# Designing a minibinder for an IrrE N-terminal-like protein

The target is an IrrE N-terminal-like domain-containing protein from Aliiroseovarius pelagivivens.

Target sequence: MLTPSAMSHQRSKDGAFSFVEDGIFFRSVVVHELAHAVMDPVPCPFDDCIVADEYIAYAMQVMSLPPSLQKKFGERPSAGQPVSRDKLSELMLFMSPDGFAQDVWAHLKQRPDACDYIGKVAGRDILLDRERFDSD

Starting binder: RRLRFTVKEALAYVLSGNKNTIPDPDDAEAELEALIASDDDDDDENAVYKPFLRQLKSLLELGKKYAKKGKGESKYVYVDV

This is the structural model for those sequences.
């Protein structure tokens, strides 16, 4: 149950987006799913690019929020420390989708040029997915 | 319940958040480009949306590039409600 649809369906009162009013939240979910659909034809050098695709989808989702809500999202208490690329894992996404989303935003804000970084992830210049279980 | 949009319909819906009527889905990409082109980077509402709109355009162009190489079409956006 790790599909983006399952996460979007689960509107939790404790979720990372719980403070966002319903109309704005729904539009942000449409953005999240639109990002997946747009990325679908882009080849993945692995069996799938789950981490990269969710990184892009959450980054776009947060960017679609009004500025005050983007700021508030970045103030949520998932990270007081810099977020390393190692925290952006399939395991983190499985264990805590809301934590993953918060880590994505924090990591993105640490990039010198956020738009350039998203472009490199989308274009396969930066590879966020590991080939961990394909060595067999 | 699962809602289904074409990519153009989803794009048109997303762009309606810029305070105008929802564009016709067939005009949505042109509207996106117009919003980017008409925006100075000192407008408060556009300043917030400008990185988003540019990023969205960049993603759309990337997807189109690979869709032309492949099957190239049936692209739907699914949203569970």
């Amino acid at each position: 149950m790790l599909t983006p649809s399952a996460m979007s369906h689960q509107r939790s009162k404790d979720g990372a987006f719980s403070f966002v009013e319903d109309g704005i939240f729904f539009r942000s979910v449409v953005v999240h799913e639109l990002a997946h659909a747009v990325m679908d034809p882009v080849p993945c050098p692995f069996d799938d690019c789950i981490v990269a695709d969710e990184y892009i989808a959450y980054a776009m989702q947060v960017m679609s929020l009004p500025p005050s809500l983007q700021k508030k999202f970045g103030e949520r208490p998932s990270a007081g420390q810099p977020v390393s690329r190692d925290k952006l894992s399939e395991l983190m996404l499985f264990m805590s989708p809301d934590g993953f989303a918060q880590d994505v935003w924090a990591h993105l804000k640490q990039r010198p040029d956020a738009c350039d970084y998203i472009g490199k992830v989308a274009g396969r210049d930066i590879l966020l997915d590991r080939e961990r279980f394909d060595s067999d | 319940r699962r809602l289904r949009f074409t990519v153009k319909e989803a794009l048109a819906y997303v762009l309606s958040g810029n305070k105008n009527t929802i564009p016709d889905p067939d005009d949505a990409e042109a509207e996106l480009e117009a919003l980017i082109a008409s925006d100075d980077d000192d407008d408060d509402e556009n300043a917030v949306y400008k990185p988003f709109l540019r990023q969205l355009k960049s993603l759309l162009e990337l997807g189109k590039k690979y869709a032309k190489k492949g099957k190239g079409e049936s692209k739907y956006v699914y949203v569970d409600v």

All structures and binding effects here are computed estimates that experiments would have to confirm.

## G63L/V79Y

Binder G63 grazes the target's V38, P41 and V42, while V79, on the second strand, rests on its V30 and E33. Suppose G63L/V79Y were present: would this be a poorer binder? Yes, the prediction is poorer, so the starting sequence remains the working design. L63 meets target V38 and P41, but Y79 trades valine's partners for F26. Either larger side chain may be an awkward fit.

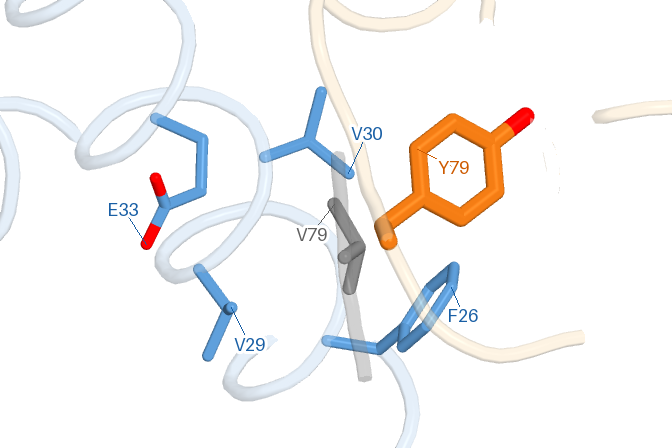
V79Y near target F26, V30 and E33, with the old side chain gray, the new one orange and target residues blue. Each close-up shows one of several predicted models, with close polar atoms joined by dashes; the description keeps to bonds found in a majority of the models.

## L62P/V77M

Binder L62, in the third helix, touches target V42, A122 and G123; V77, on the second strand, touches E33 and L34. Is L62P/V77M bad news for binding? Yes, very bad news in the prediction, and it is dropped. No reliable bound structure emerges. Proline lacks the backbone NH that a helix needs, making it the likelier culprit.

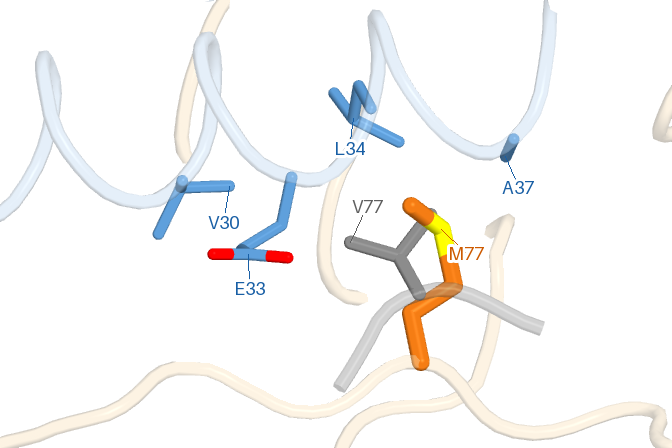
V77M near target E33 and L34.

## Y13L/F52I

In the binder's first helix, Y13 covers target F26, R27 and V30. In its third, F52 lies against target V31, M60, M63 and S64. Does Y13L/F52I reduce binding? No, predicted binding holds, but without a gain the pair is left behind. L13 keeps only target V30, I52 loses V31, and binder F5 picks up F26. Smaller hydrophobic side chains apparently suffice.

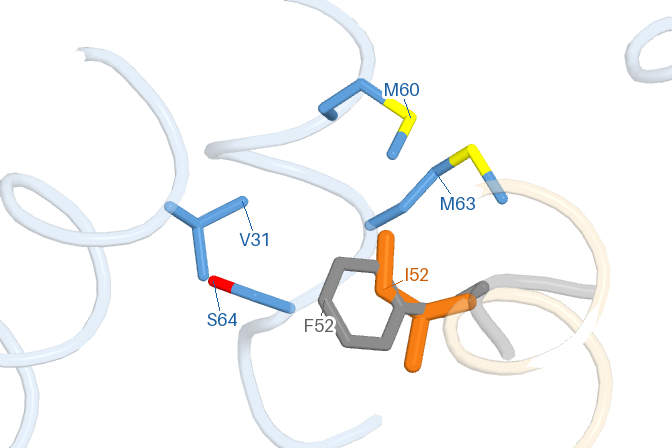
F52I near target V31, M60, M63 and S64.

## Y66K/V81T

Binder Y66 lies along the target's P41, V42 and P43 loop, and the terminal V81 skims its H9. Could Y66K/V81T cost some grip? No, the modelled grip stays as before, as does the working design. K66 touches target V42 and hydrogen-bonds to the G123 backbone, while binder K68 gains a backbone hydrogen bond with target P41. These polar links may offset the lost ring.

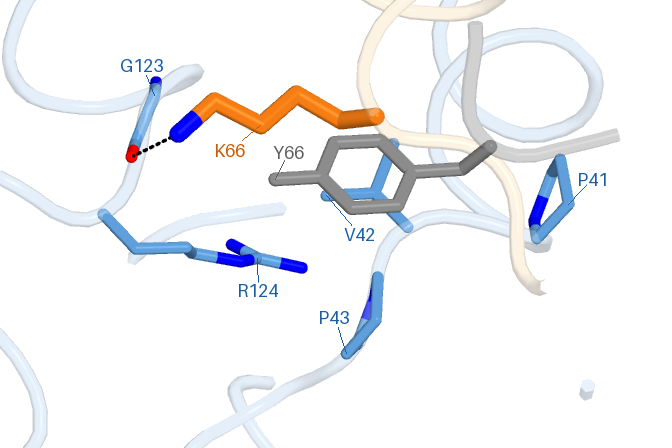
Y66K near target P41, V42, P43 and G123.

## L11Q/V14P

In the binder's first helix, L11 brushes target L34, and V14 sits on V30 and V31. With L11Q/V14P, would binding get stronger? No, it is predicted to weaken sharply, and the pair is discarded. The binder finds no dependable placement. Proline could disrupt the helix, and polar glutamine could unsettle its hydrophobic packing.

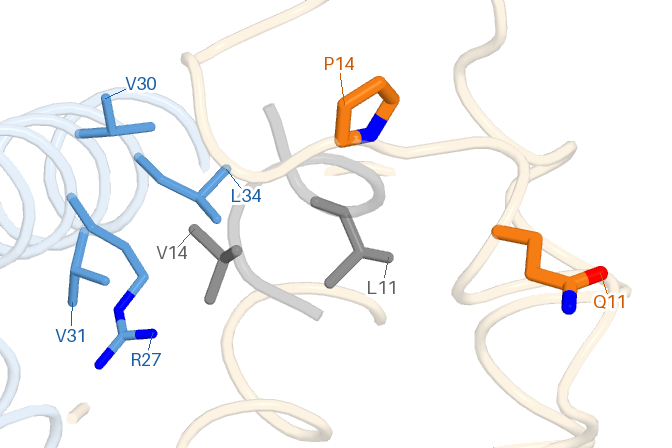
L11Q/V14P laid onto the earlier design's pose, near target V30, V31 and L34.

## V7F/L56F

Binder V7, in the first helix, only just reaches target L34 and A37; L56, in the third, touches M60. Would V7F/L56F make a poorer binder? No, it is predicted to be about as good, and the working design stands. Both rings reach target L34 and V38, while binder V79 loses target E33. There seems to be room for bulk, but no reward.

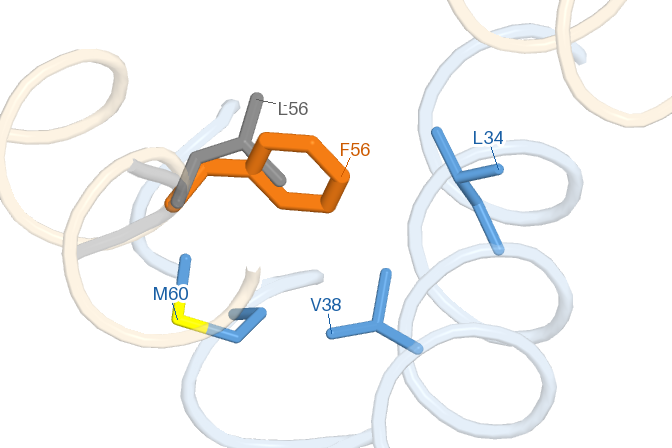
L56F near target L34, V38 and M60.

## D43T/D44E

D43 and D44 sit in an acidic binder loop, with no lasting hold on the target. Is D43T/D44E bad news? No, it is good news for predicted binding, and this becomes the working design. T43 stays clear of the target, E44 reaches its P67, and the backbone of binder V14 hydrogen-bonds to target R27. Glutamate's extra length or the loop's reduced negative charge could be helping.

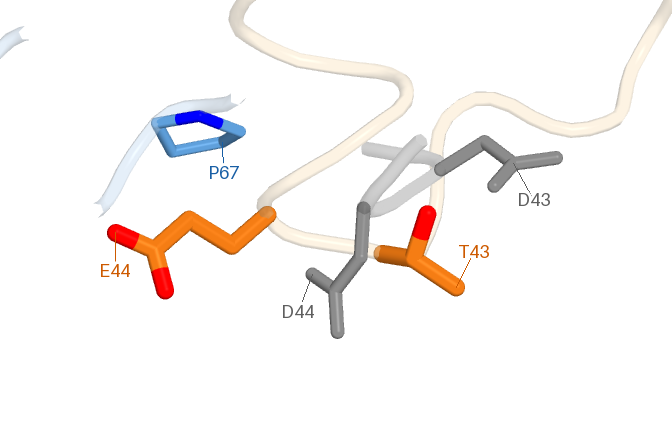
D43T/D44E near target P67.

## V48S/Y78E

Binder V48, in a loop, leans on target P67, and Y78, on the second strand, grazes E33. Does V48S/Y78E reduce binding? Yes, computed binding falls, so neither mutation stays. Both new residues keep the old partners, leaving the contacts little to explain. One possibility is that E78 repels the target's like-charged E33.

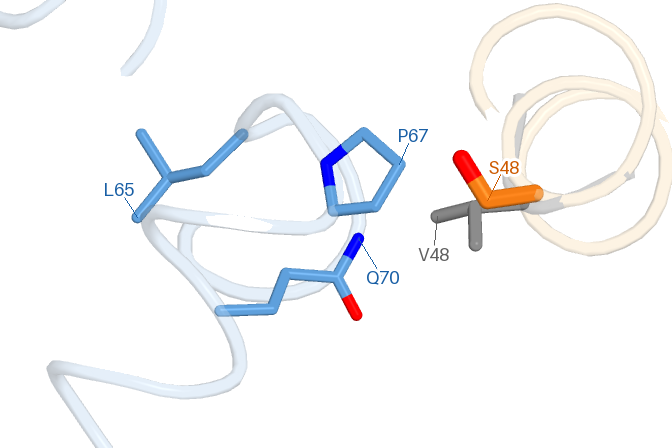
V48S near target L65, P67 and Q70.

## L32M/Y78E

Binder L32, in the second helix, has no regular target partner, and Y78 again skims target E33. Could L32M/Y78E cost some grip? Yes, the modelled grip loosens, and the pair is set aside. M32 remains off the interface; binder L3 loses target F26, while binder A10 gains target L34. Y78E is common to both setbacks, which casts suspicion on it without isolating it.

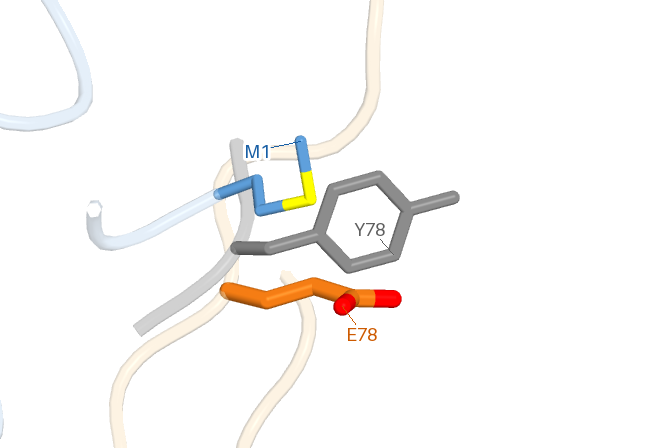
Y78E with target M1.

## F52Y/V81K

Binder F52 lies on target V31, M60, M63 and S64, and in the working design V81 touches target L2 and M7. Would F52Y/V81K strengthen binding? No, it is expected to weaken, so it is not kept. Y52 retains the same partners, but K81 has no steady ones. A hydroxyl may be unwelcome in this largely nonpolar patch, or the terminal valine may be missed.

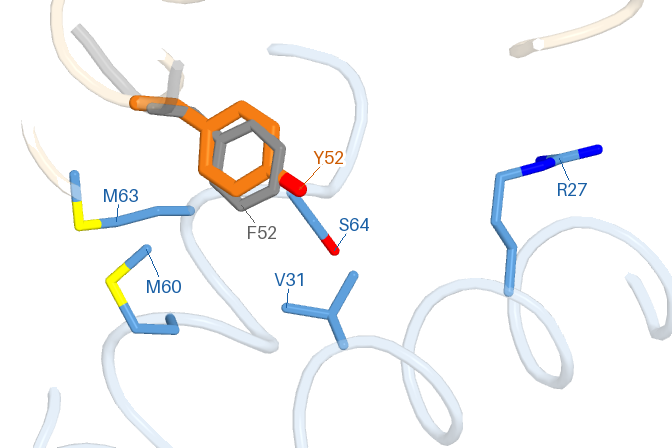
F52Y near target V31, M60, M63 and S64.

## A10W/Y13L

Binder A10 faces target V30 and L34 with the lightest contact, and Y13 covers F26, R27 and V30. Suppose A10W/Y13L were present: a poorer binder? Yes, far poorer in the prediction, and it is rejected. W10 presses on target V30, E33 and L34, L13 keeps only V30, and the binder shifts position. Since Y13L was tolerated alongside F52I, tryptophan is probably too large here.

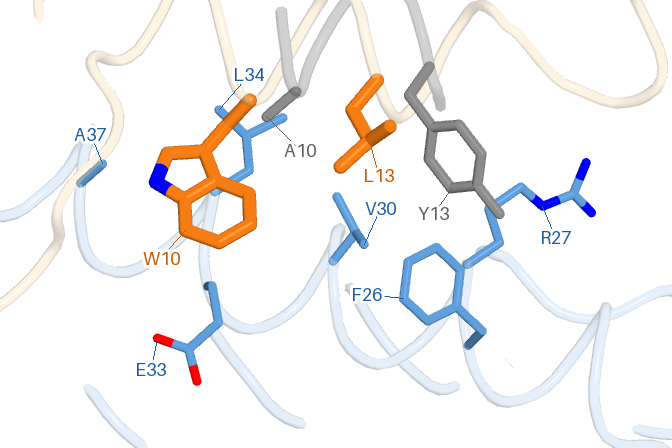
A10W/Y13L near target F26, R27, V30, E33 and L34.

## V48A/Q55A

Binder V48 touches target P67, while Q55, in the third helix, spans M60, C115 and I118. Is V48A/Q55A bad news? It is neither good nor bad for predicted binding, and nothing is carried forward. A48 still touches target P67, and A55 keeps only M60. Glutamine's longer reach appears dispensable.

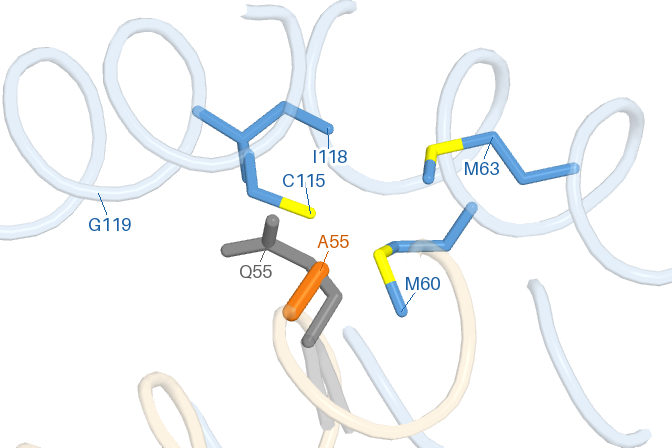
Q55A near target M60, C115 and I118.

## L11Y/Y66W

Binder L11 brushes target L34, and Y66 lines the target's P41, V42 and P43 loop. Does L11Y/Y66W reduce binding? Yes, modelled binding drops, and both mutations go. Y11 sits more firmly on target L34, W66 keeps the loop partners, and binder S74 hydrogen-bonds to target D40. The contacts do not explain the loss.

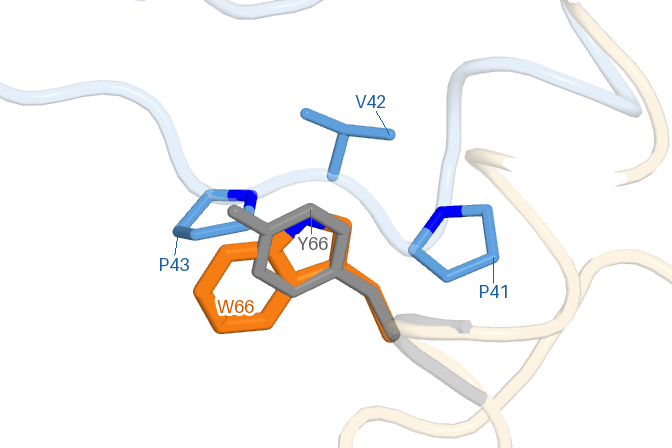
Y66W near target P41, V42 and P43.

## F52M/L56V

Binder F52 covers target V31, M60, M63 and S64, and L56, a helical turn away, shares M60. Could F52M/L56V cost some grip? Yes, the predicted grip loosens greatly, so the working design stays. M52 loses target V31 and M60, V56 keeps M60, and binder V14 slips off target V30. Giving up the ring while shortening its neighbour may leave the patch underfilled.

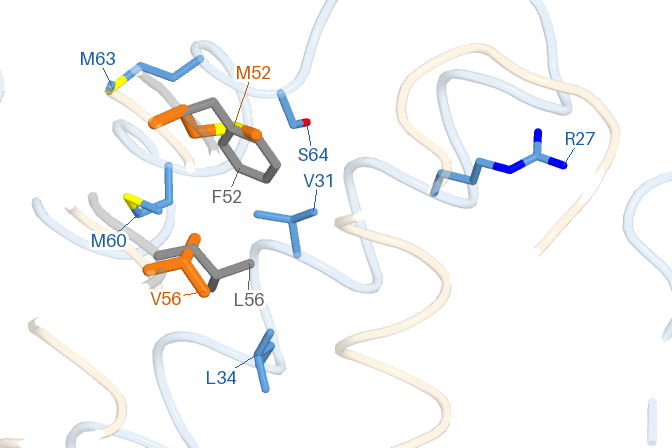
F52M/L56V near target V31, M60, M63 and S64.

## L11Y/L60F

Binder L11 lightly touches target L34, and L60, in the third helix, rests on V38. Would L11Y/L60F strengthen binding? No, it is computed to weaken greatly, and the pair is dropped. Y11 gains contact with target L34, but F60 hardly reaches V38. The rings may crowd the binder's own core; L11Y has now featured in two setbacks, though never alone.

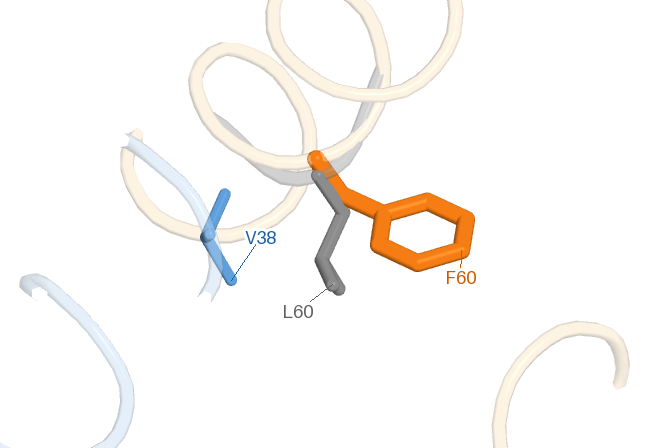
L60F near target V38.

## E44F/Q55N

Binder E44 touches target P67, and Q55 spans M60, C115 and I118. Would E44F/Q55N make a poorer binder? No, it is predicted to be about as good, so E44 and Q55 remain. F44 keeps target P67, and the shorter N55 loses I118. Position 44 seems not to need a negative charge.

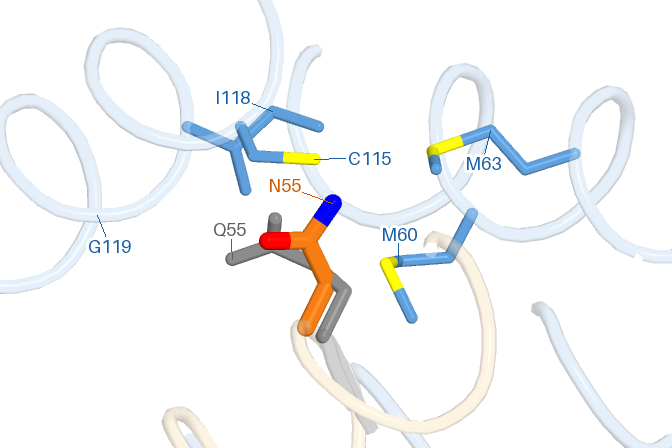
Q55N near target M60, C115 and I118.

## L62I/G72L

Binder L62 touches target V42 and A122, while G72, in a loop, grazes P41. Is L62I/G72L bad news? No, predicted binding improves, and both mutations join the working design. I62 settles on target G119 and A122, and L72 covers V38 and P41. Binder L59 gains target A35 and V38, although binder L60 loses V38 and the V14 hydrogen bond disappears. Leucine plausibly covers nonpolar surface that glycine left bare, but the credit cannot be divided.

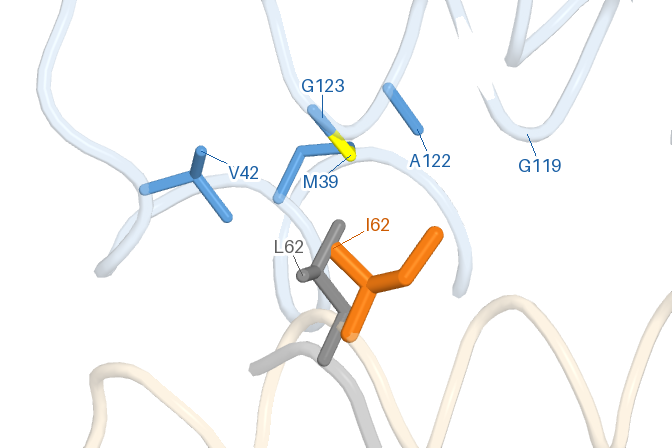
L62I near target V42, G119 and A122.

## Y13L/L56M

Binder Y13 covers target F26, R27 and V30, and L56 touches M60. Does Y13L/L56M reduce binding? No, computed binding holds, and the working design is unchanged. L13 again keeps only target V30, while M56 reaches L34 as well as M60. Both positions appear to accept other sizeable nonpolar side chains.

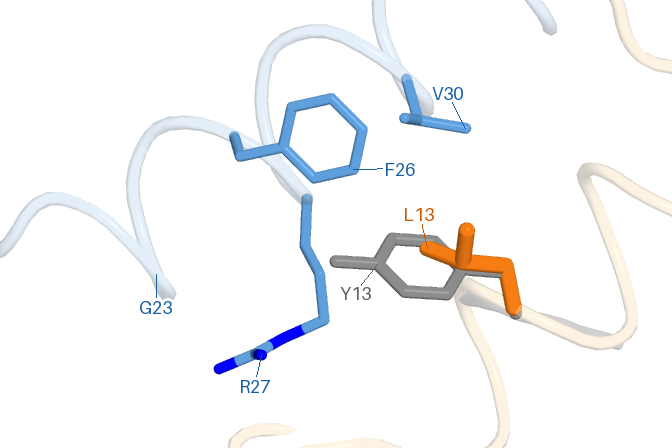
Y13L near target F26, R27 and V30.

## The resulting design

The best design carries D43T/D44E/L62I/G72L. It is predicted to bind better than the starting binder, with a confidently modelled interface.

Its sequence: RRLRFTVKEALAYVLSGNKNTIPDPDDAEAELEALIASDDDDTEENAVYKPFLRQLKSLLEIGKKYAKKGKLESKYVYVDV

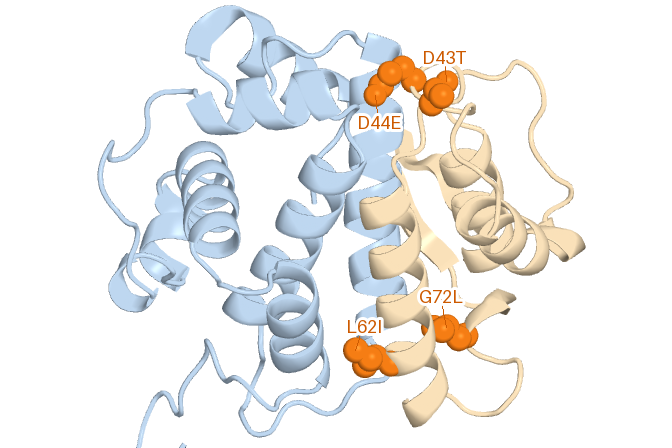
The final complex, with the target pale blue, the binder pale orange and the mutated side chains as orange spheres.

## What this target wants

The predictions favor a mostly hydrophobic binder face. Binder L3, V7, Y13, V14, V77 and V79 cover the target helix from F26 to L34. F52, Q55, L56 and L59 gather around target V31, V38, I56, M60 and M63, and I62 meets target G119 and A122. Binder Y66, A67, L72 and K75 surround target P41, with K75 also forming a salt bridge to target D40.

Since mutations came in pairs, individual preferences are inferences. On the binder, the predictions favor a small residue at 10, leucine at 11 and 60, phenylalanine or isoleucine at 52, and a hydrophobic residue at least as large as leucine at 56. They also favor isoleucine at 62 with leucine at 72, and threonine at 43 with glutamate at 44. Position 13 accepts leucine, 55 can shrink, and 66 can use lysine's hydrogen bonding in place of a ring.

They argue against helical prolines at binder positions 14 and 62, large rings at 10, 11 and 60, and glutamate at 78. Added contacts alone do not promise better predicted binding.